# Designing an antibody Fv against a colicin D domain-containing protein from Mycobacteriales

Target: MIDEVPLQTDLRQIEEKYSQHAEDFGVTDPRGRAGFGNFDRALKQFVDDPATMHIQGTFRGQPAILNYNPDSGLCVIQKPDGTFISGWKLSPEQTHNVLTRGSL

Starting Fv, numbered sequentially along each chain: VH: QVQLVESGGGVVQPGRSLRLSCAASGFTSSSPLMHWVRQAPGKGLEWVALIIDERGLTYYADSVKGRFTISRDNSKNTVYLQVNTLRAEDTALYYCARPNPRGRYSILDGLGYWGQGTLVTVSS VL: QSVLTQPPSVSAAPGQMVTISCSGSSSNIGRKGVSWYQHLPGTAPKLLIYDNNKRPSGIPDRFSGSKSGTSVTLGITGLQTGDEADYYCGTGGSSIPAVVFGGGTKLTVL

Here is the predicted structure of the unmutated complex.
């Protein structure tokens, strides 16, 4: 796949999103080094999942890649350069917006 | 390997109902997204309906809105299309179809899996 | 929803090349990927091309796709009698996530 953009994560963004979003990706470890590592791994495995669609769109008005998996309803958002922004299980309204306008 | 098999078609009078089924196998997850697409005799392909997930996120073509209901039973890996108040123009071969769950297809531009179709004939 | 326009028919001899056009608008083809389907009567439709120019696994490279503005083209080289079929373009709907199909093009291989 020539159009793949690897997910680039850094520890600060992982820590910032952990408490609110890690459980959506099946990571239930207590907040800490092991949990952050598991969250980072889960996010990267999610983006690399063959069923995950890579939608070129926008997040809060800025260019973004919306990695949406219709089987789970999960989405991982990255900048065009690959930088991880956030990820969570989309609401029906968010799913509609992603699929029709490519926006969150 | 994903396989889709439709059933439930038949010959019915106008105003009657049928329930079409789409049995899916080969999925690695329990909640497959599914489209219904139909083709009337001598006509092209027409999109009919979509179910995305079990939270009831569903969409319909204007031509069937209010008369058709798409639903699913995840325990059977089966999607249903309840087709009510049938009209002559609903006569068609009905397919279920979906994107490749193991590819990087858009759900809007990559229907990689199709069933064989089930025929609905609405005849007075 | 938008209308996708295809020629009703095209023809060419075995071994030759044919193109099939699909025209839309800035709100569909101009913004969304286009897929192409081969439909032999009595069989399921078969995905040939997705995202304008990408081939699924198993589709030979004699099938190709291209996009220019609000128009896309399916190219078929080395025509075979088995390519005789109806061909449909499809793209995403604008207000709902429908697949909007073109009217279809009948390819005759003479």
């Amino acid at each position: 796949m020539i159009d793949e953009v690897p997910l680039q994560t850094d520890l600060r963004q992982i820590e910032e999103k952990y408490s609110q979003h890690a459980e959506d990706f099946g990571v239930t470890d207590p907040r800490g080094r092991a949990g952050f590592g598991n969250f980072d791994r889960a996010l990267k495995q999610f983006v690399d999942d063959p069923a995950t669609m890579h939608i070129q769109g926008t997040f809060r008005g800025q260019p973004a890649i919306l990695n949406y998996n219709p089987d789970s309803g999960l989405c991982v958002i990255q900048k065009p350069d690959g930088t991880f922004i956030s990820g969570w299980k989309l609401s029906p309204e968010q799913t509609h917006n992603v699929l029709t306008r490519g926006s969150l | 390997q994903v396989q889709l098999v439709e059933s439930g078609g038949g010959v019915v009078q106008p105003g009657r109902s049928l329930r079409l089924s789409c049995a899916a196998s080969g999925f690695t997850s329990s909640s497959p997204l599914m489209h219904w697409v139909r083709q009337a005799p001598g006509k092209g392909l027409e999109w009919v309906a979509l179910i995305i997930d079990e939270r009831g996120l569903t969409y319909y073509a204007d031509s069937v809105k209010g008369r058709f209901t798409i639903s699913r039973d995840n325990s059977k890996n089966t999607v249903y299309l309840q087709v009510n108040t049938l009209r002559a123009e609903d006569t068609a071969l009905y397919y279920c179809a979906r994107p490749n769950p193991r590819g990087r297809y858009s759900i809007l531009d990559g229907l990689g899996y199709w069933g064989q179709g089930t025929l609905v004939t609405v005849s007075s | 929803q938008s209308v996708l326009t295809q020629p009703p028919s095209v023809s060419a001899a075995p071994g030759q090349m044919v193109t099939i056009s699909c025209s839309g608008s800035s709100s569909n083809i101009g913004r969304k990927g286009v897929s192409w389907y081969q439909h032999l009567p009595g069989t399921a439709p078969k995905l040939l091309i997705y995202d304008n120019n990408k081939r699924p696994s198993g589709i030979p490279d004699r099938f190709s796709g291209s996009k220019s503005g609000t128009s896309v083209t399916l190219g078929i080289t080395g025509l075979q009698t088995g390519d005789e079929a109806d061909y449909y373009c499809g793209t995403g709907g604008s207000s709902i996530p429908a697949v909007v199909f073109g009217g279809g093009t009948k390819l005759t291989v003479l």

All structures and effects described here were computed, and none was measured.

## 1. VH Leu57 to His

The first variant changed VH Leu57 to His in CDR-H2, where the leucine packed against target Pro92 and Thr95. Predicted binding was much weaker than for the starting design. The complex could no longer be modelled with confidence, perhaps because a flat, polar imidazole fitted this helical surface less well than leucine.

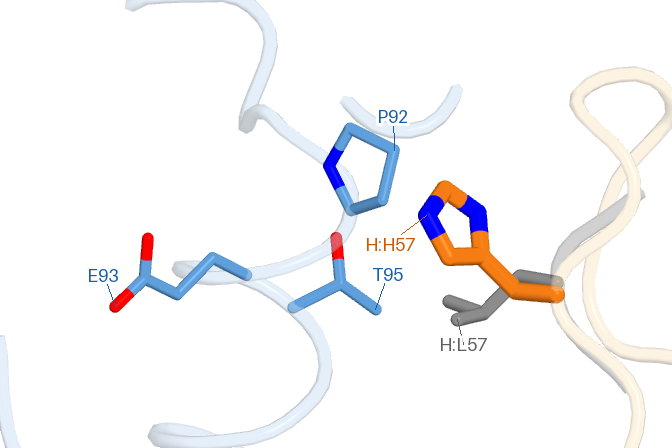
VH Leu57 (old side chain, gray) to His (new, orange), with target Pro92, Glu93 and Thr95 (blue). In every panel, a dashed line is a polar contact in that particular model; a bond that most other predictions lack is treated as absent in the text.

## 2. VH Arg55 to Ile, VL Ser94 to Arg and VL Ile96 to Arg

VH Arg55 in CDR-H2, which hydrogen-bonded to the backbone of target Leu90, became Ile. In CDR-L3, VL Ser94 and Ile96, which only grazed target Thr100, both became Arg. Predicted affinity was far lower, and no reliable binding mode emerged. An isoleucine side chain cannot make that hydrogen bond, and the new arginines may have crowded the target, but these effects could not be separated.

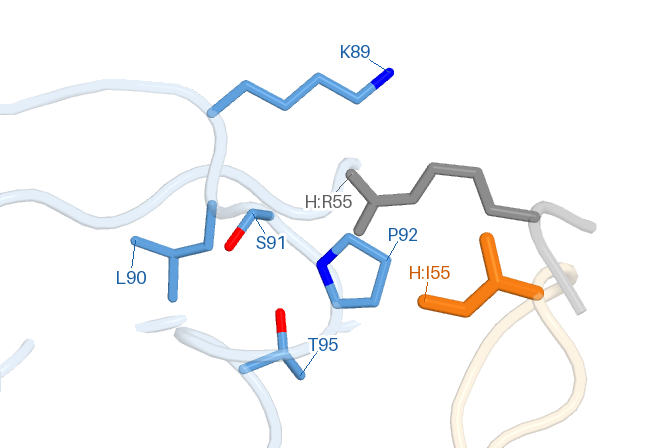
VH Arg55 to Ile, with target Lys89, Leu90, Ser91, Pro92 and Thr95.

## 3. VH Arg104 to Gln

In CDR-H3, VH Arg104 lay against target His54 and was mutated to Gln. The result was weaker predicted binding. The variant's placement was uncertain, though the shorter glutamine plausibly offered less packing surface.

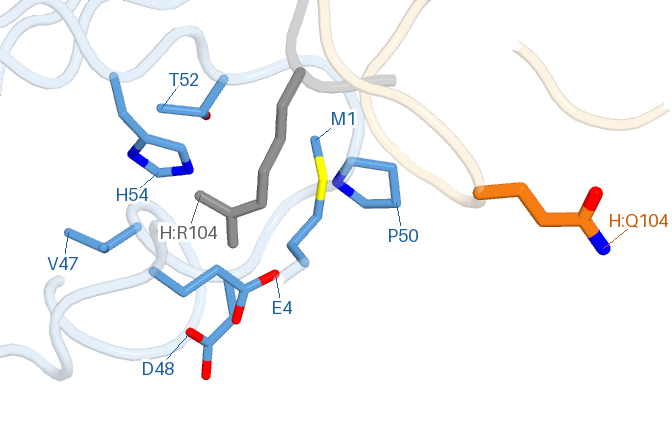
VH Arg104 to Gln, superposed on the earlier complex, with target Glu4, His54 and nearby residues.

## 4. VH Ile52 to Val

Mutating VH Ile52 to Val removed one carbon from a CDR-H2 side chain that packed against target Leu99. Predicted affinity was higher, and this variant became the best design so far. Valine kept the Leu99 contact, while VH Thr28 gained packing with target Pro50 and VH Leu57 lost its contact with Pro92. The smaller side chain may have let the Fv settle differently while preserving the hydrophobic pairing.

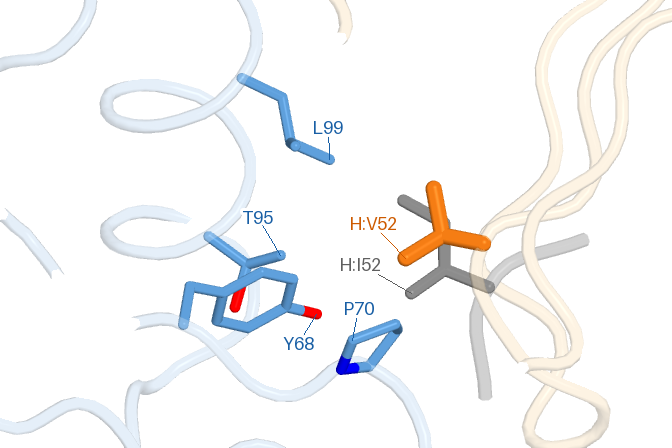
VH Ile52 to Val, with target Tyr68, Pro70, Thr95 and Leu99.

## 5. VH Leu33 to Arg, VH Gly103 to Gln and VL Tyr50 to Phe

This variant combined VH Leu33 to Arg in CDR-H1, VH Gly103 to Gln in CDR-H3 and VL Tyr50 to Phe in the framework. Leu33 had packed against target Pro70, Gly103 had brushed Asp3 and His54, and Tyr50 had no persistent contact. Together they gave weaker predicted binding than the best design so far.

VH Arg33 packed against target Met53 instead, and the other two new residues made no lasting contact. The VH Thr28 contact with target Pro50 disappeared, as did a backbone hydrogen bond from VL Ser95 to target His96. A charge beside nonpolar Met53 may have been costly, but no mutation was tested alone.

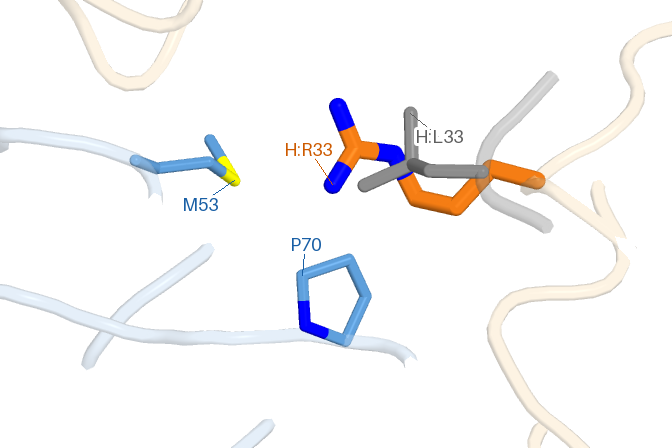
VH Leu33 to Arg, with target Met53 and Pro70.

## 6. VH Tyr59 to Phe

VH Tyr59 in CDR-H2 both packed against and hydrogen-bonded to target His96; here it became Phe. Predicted binding was much weaker, with no dependable model of the complex. Since only the hydroxyl was removed, its hydrogen bond was probably an important anchor.

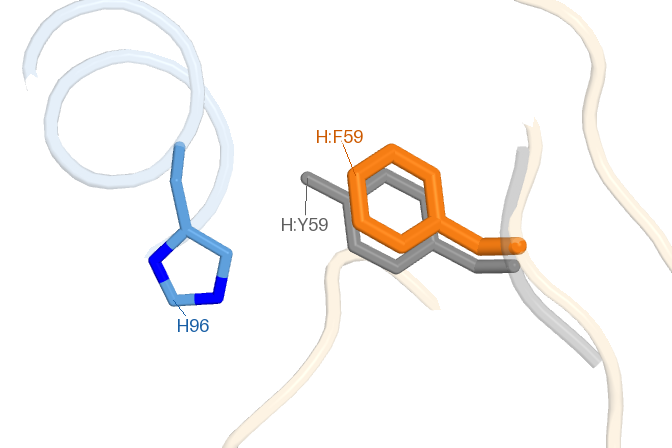
VH Tyr59 to Phe, with target His96.

## 7. VH Leu57 to Arg

VH Leu57, now resting on target Thr95, was changed to Arg. This variant had far lower predicted affinity and could not be placed confidently. Like histidine, arginine probably brought too much polarity and the wrong shape to the site.

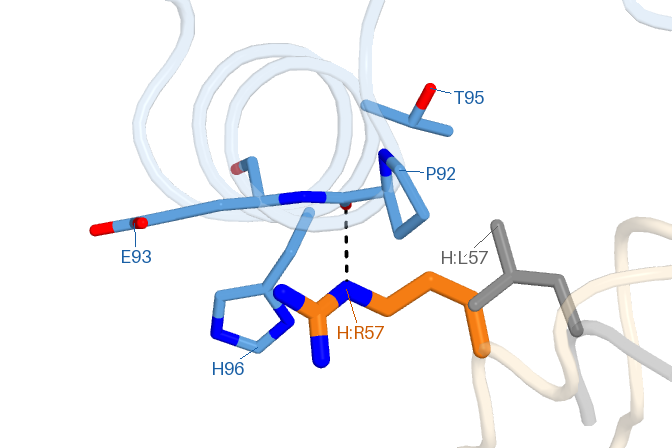
VH Leu57 to Arg, with target Pro92, Glu93, Thr95 and His96.

## 8. VH Leu57 to Gly

Changing VH Leu57 to Gly removed the side chain that lay against target Thr95. Once more, predicted binding was much weaker and the binding mode uncertain. Glycine adds neither bulk nor charge, so the common thread at this position seemed to be the loss of leucine's own packing.

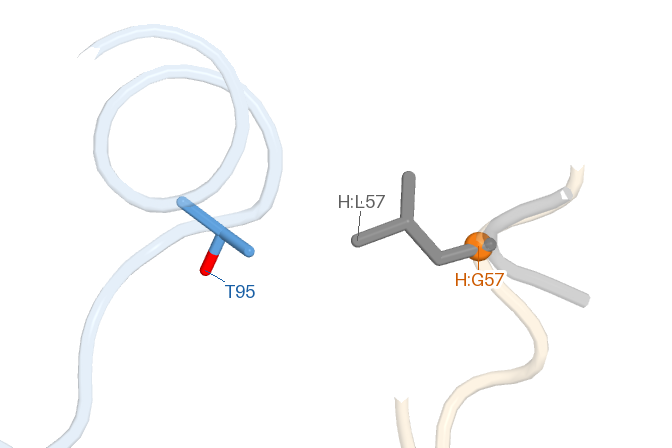
VH Leu57 to Gly, with target Thr95.

## 9. VH Glu54 to Ala, VH Arg104 to Tyr and VH Leu108 to Ile

VH Glu54 in CDR-H2, which had no consistent contact, became Ala. In CDR-H3, VH Arg104, by now only skimming target His54, became Tyr, and VH Leu108, packed against target Leu99 and Thr100, became Ile. Predicted affinity was higher, so all three mutations joined Val52 in the best design so far.

VH Tyr104 packed against target Ile2, Asp3, Glu4, Val5, His54 and Ile65, and hydrogen-bonded to the Val5 backbone. VH Ile108 met the nonpolar side chains of target Met53, Ile55 and Leu99, while VH Ala54 lightly touched Pro70 and Asp71. The tyrosine's span from the target's N-terminal loop to its strands offered an attractive explanation, although the gain belonged to the three mutations together.

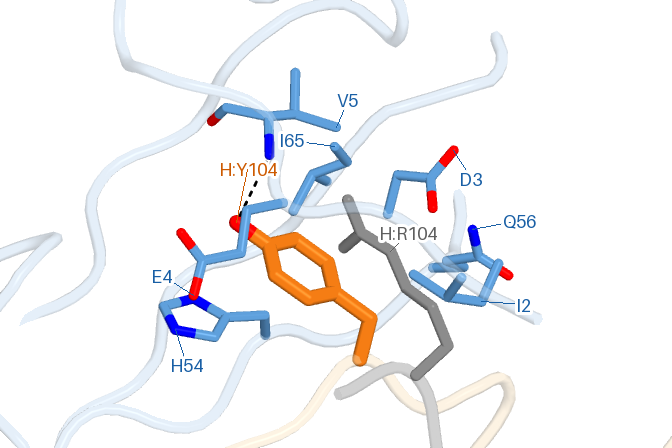
VH Arg104 to Tyr, with target Ile2, Asp3, Glu4, Val5, His54, Gln56 and Ile65.

## 10. VH Tyr105 to Gly

VH Tyr105 in CDR-H3, whose backbone hydrogen-bonded to the backbone of target His54 and Gln56, was mutated to Gly. Predicted affinity was essentially unchanged, and the tyrosine was kept. Glycine made only glancing contact with target His54, Ile55 and Gln56, and VH Pro99 lost its packing with Met53. The ring apparently contributed little, though the contacts did not explain why the looser fit was tolerated.

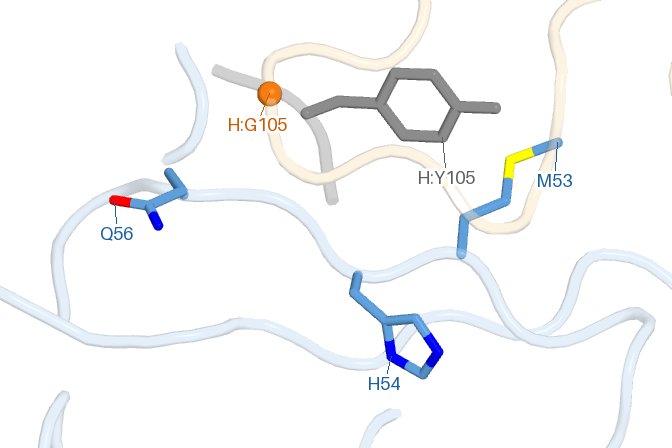
VH Tyr105 to Gly, with target Met53, His54 and Gln56.

## 11. VH Tyr104 to Asn

VH Tyr104 to Asn replaced the ring that bridged the target's N-terminal loop, His54 and Ile65. Lower predicted affinity followed. Asparagine packed only against target Met1, and VH Pro99 left Met53, although VH Arg102 gained a hydrogen bond to the Asp48 backbone. Together with the glutamine variant, this suggested that an amide was too small and polar to cover the site.

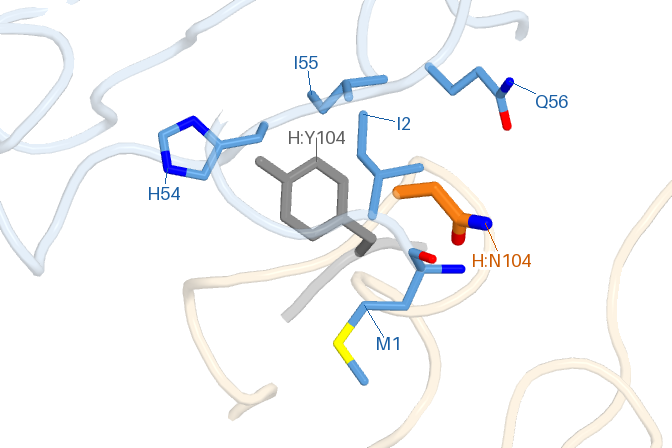
VH Tyr104 to Asn, with the earlier binder superposed and target Met1, Ile2, His54, Ile55 and Gln56 drawn.

## 12. VL Ile96 to Val

In CDR-L3, VL Ile96 made marginal contact with target His96 and Thr100 and was shortened to Val. Predicted binding was weaker. Valine touched the same residues just as lightly, leaving the result unexplained by the contacts.

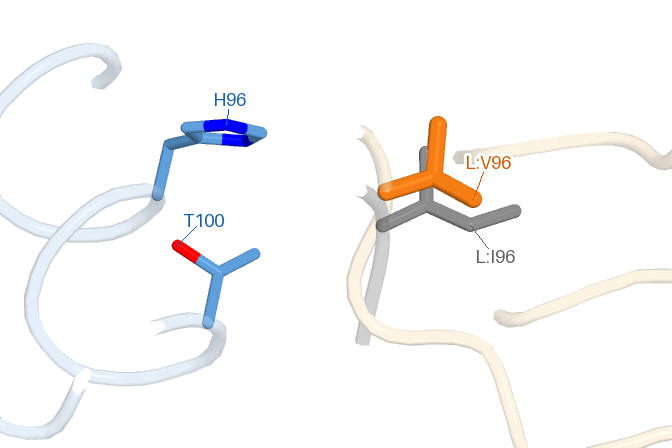
VL Ile96 to Val, with target His96 and Thr100.

## 13. VH Asp53 to Gly

VH Asp53, a CDR-H2 residue packed against target Pro70, became Gly. The variant's predicted affinity was lower. Glycine only grazed target Pro70 and Asp71, VH Arg55 lost its hydrogen bonds to Thr95 and the Leu90 backbone, and VH Pro99 lost contact with Met53. The aspartate may therefore have helped hold CDR-H2 in shape.

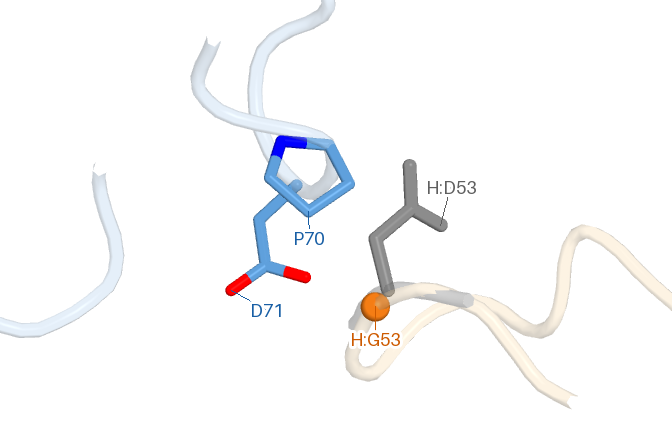
VH Asp53 to Gly, with the earlier binder superposed and target Pro70 and Asp71 drawn.

## 14. VH Gly103 to Lys

VH Gly103, in faint contact with target His54, was changed to Lys. Predicted binding came out weaker. The lysine brushed target Asp3 without forming a salt bridge, and VH Pro101 lost its packing with Ala51. The added charge seemed to earn nothing that could offset this loss.

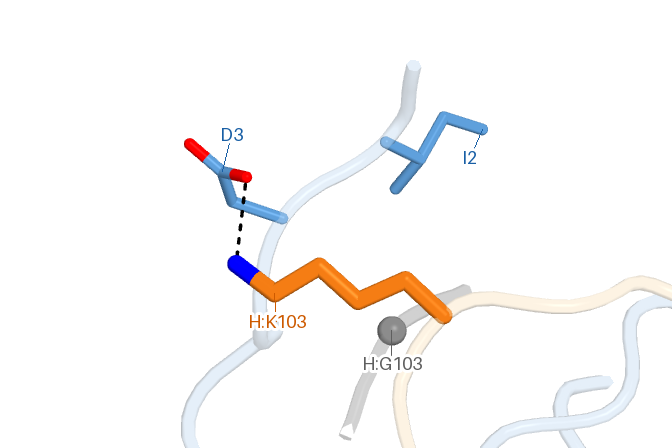
VH Gly103 to Lys, with target Ile2 and Asp3.

## 15. VH Gly103 to Phe

The same VH Gly103, at the edge of target His54, was mutated to Phe. Predicted binding was stronger, and the mutation was kept. Phenylalanine itself hardly touched His54. Elsewhere, VH Leu33 gained packing with target Met53, VH Arg55 with Pro92 and VH Pro101 with Pro50, while VH Ile108 lost Leu99. The benefit was probably indirect, with the ring favoring a CDR-H3 arrangement that lysine did not.

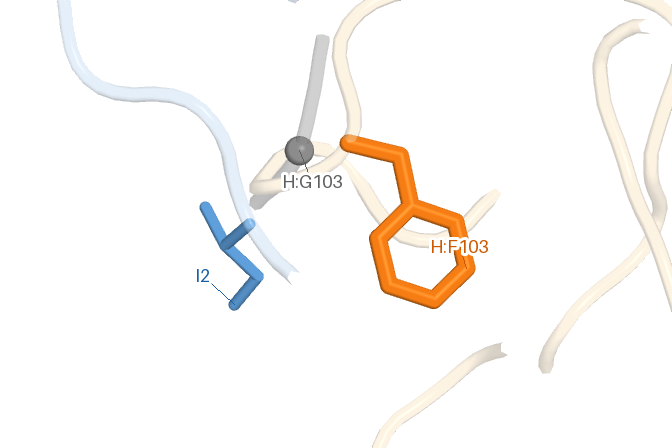
VH Gly103 to Phe, with target Ile2.

## The final design

The best design overall was variant 15, carrying VH Ile52 to Val, Glu54 to Ala, Gly103 to Phe, Arg104 to Tyr and Leu108 to Ile. Its predicted affinity was far higher than that of the starting Fv, and its interface was modelled with confidence.

Final sequence: VH: QVQLVESGGGVVQPGRSLRLSCAASGFTSSSPLMHWVRQAPGKGLEWVALIVDARGLTYYADSVKGRFTISRDNSKNTVYLQVNTLRAEDTALYYCARPNPRFYYSIIDGLGYWGQGTLVTVSS VL: QSVLTQPPSVSAAPGQMVTISCSGSSSNIGRKGVSWYQHLPGTAPKLLIYDNNKRPSGIPDRFSGSKSGTSVTLGITGLQTGDEADYYCGTGGSSIPAVVFGGGTKLTVL

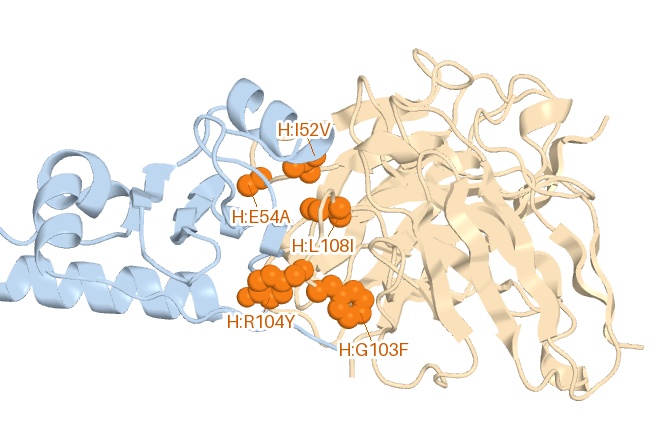
The final complex, with the target pale blue, the binder pale orange and the mutated side chains as orange spheres.

## What this target wants from a binder

Along the target helix bearing Pro92, Thr95, His96 and Leu99, the predictions favored a closely fitted CDR-H2: a compact hydrophobic Val at VH 52, Leu at VH 57 and a hydrogen-bonding Tyr at VH 59. They also favored Asp at VH 53, which appeared to support the hydrogen bonds of VH Arg55.

At the target's strands and N-terminal loop, they favored a large aromatic residue at VH 104, with Tyr supplying both packing and a hydrogen bond. Phe was preferred at VH 103, while VH 105 bound through its backbone and tolerated Gly. In the final model, nonpolar VH Leu33, Pro99, Pro101 and Ile108 gathered around target Met53, and VH Arg102 and VL Lys54 formed salt bridges with target Glu4 and Asp3, respectively, though these contacts were not tested individually.

The predictions argued against replacing VH Leu57 with His, Arg or Gly, removing the VH Tyr59 hydroxyl, or trimming VH Asp53 or VL Ile96. They likewise disfavored an amide at VH 104 and Lys at VH 103.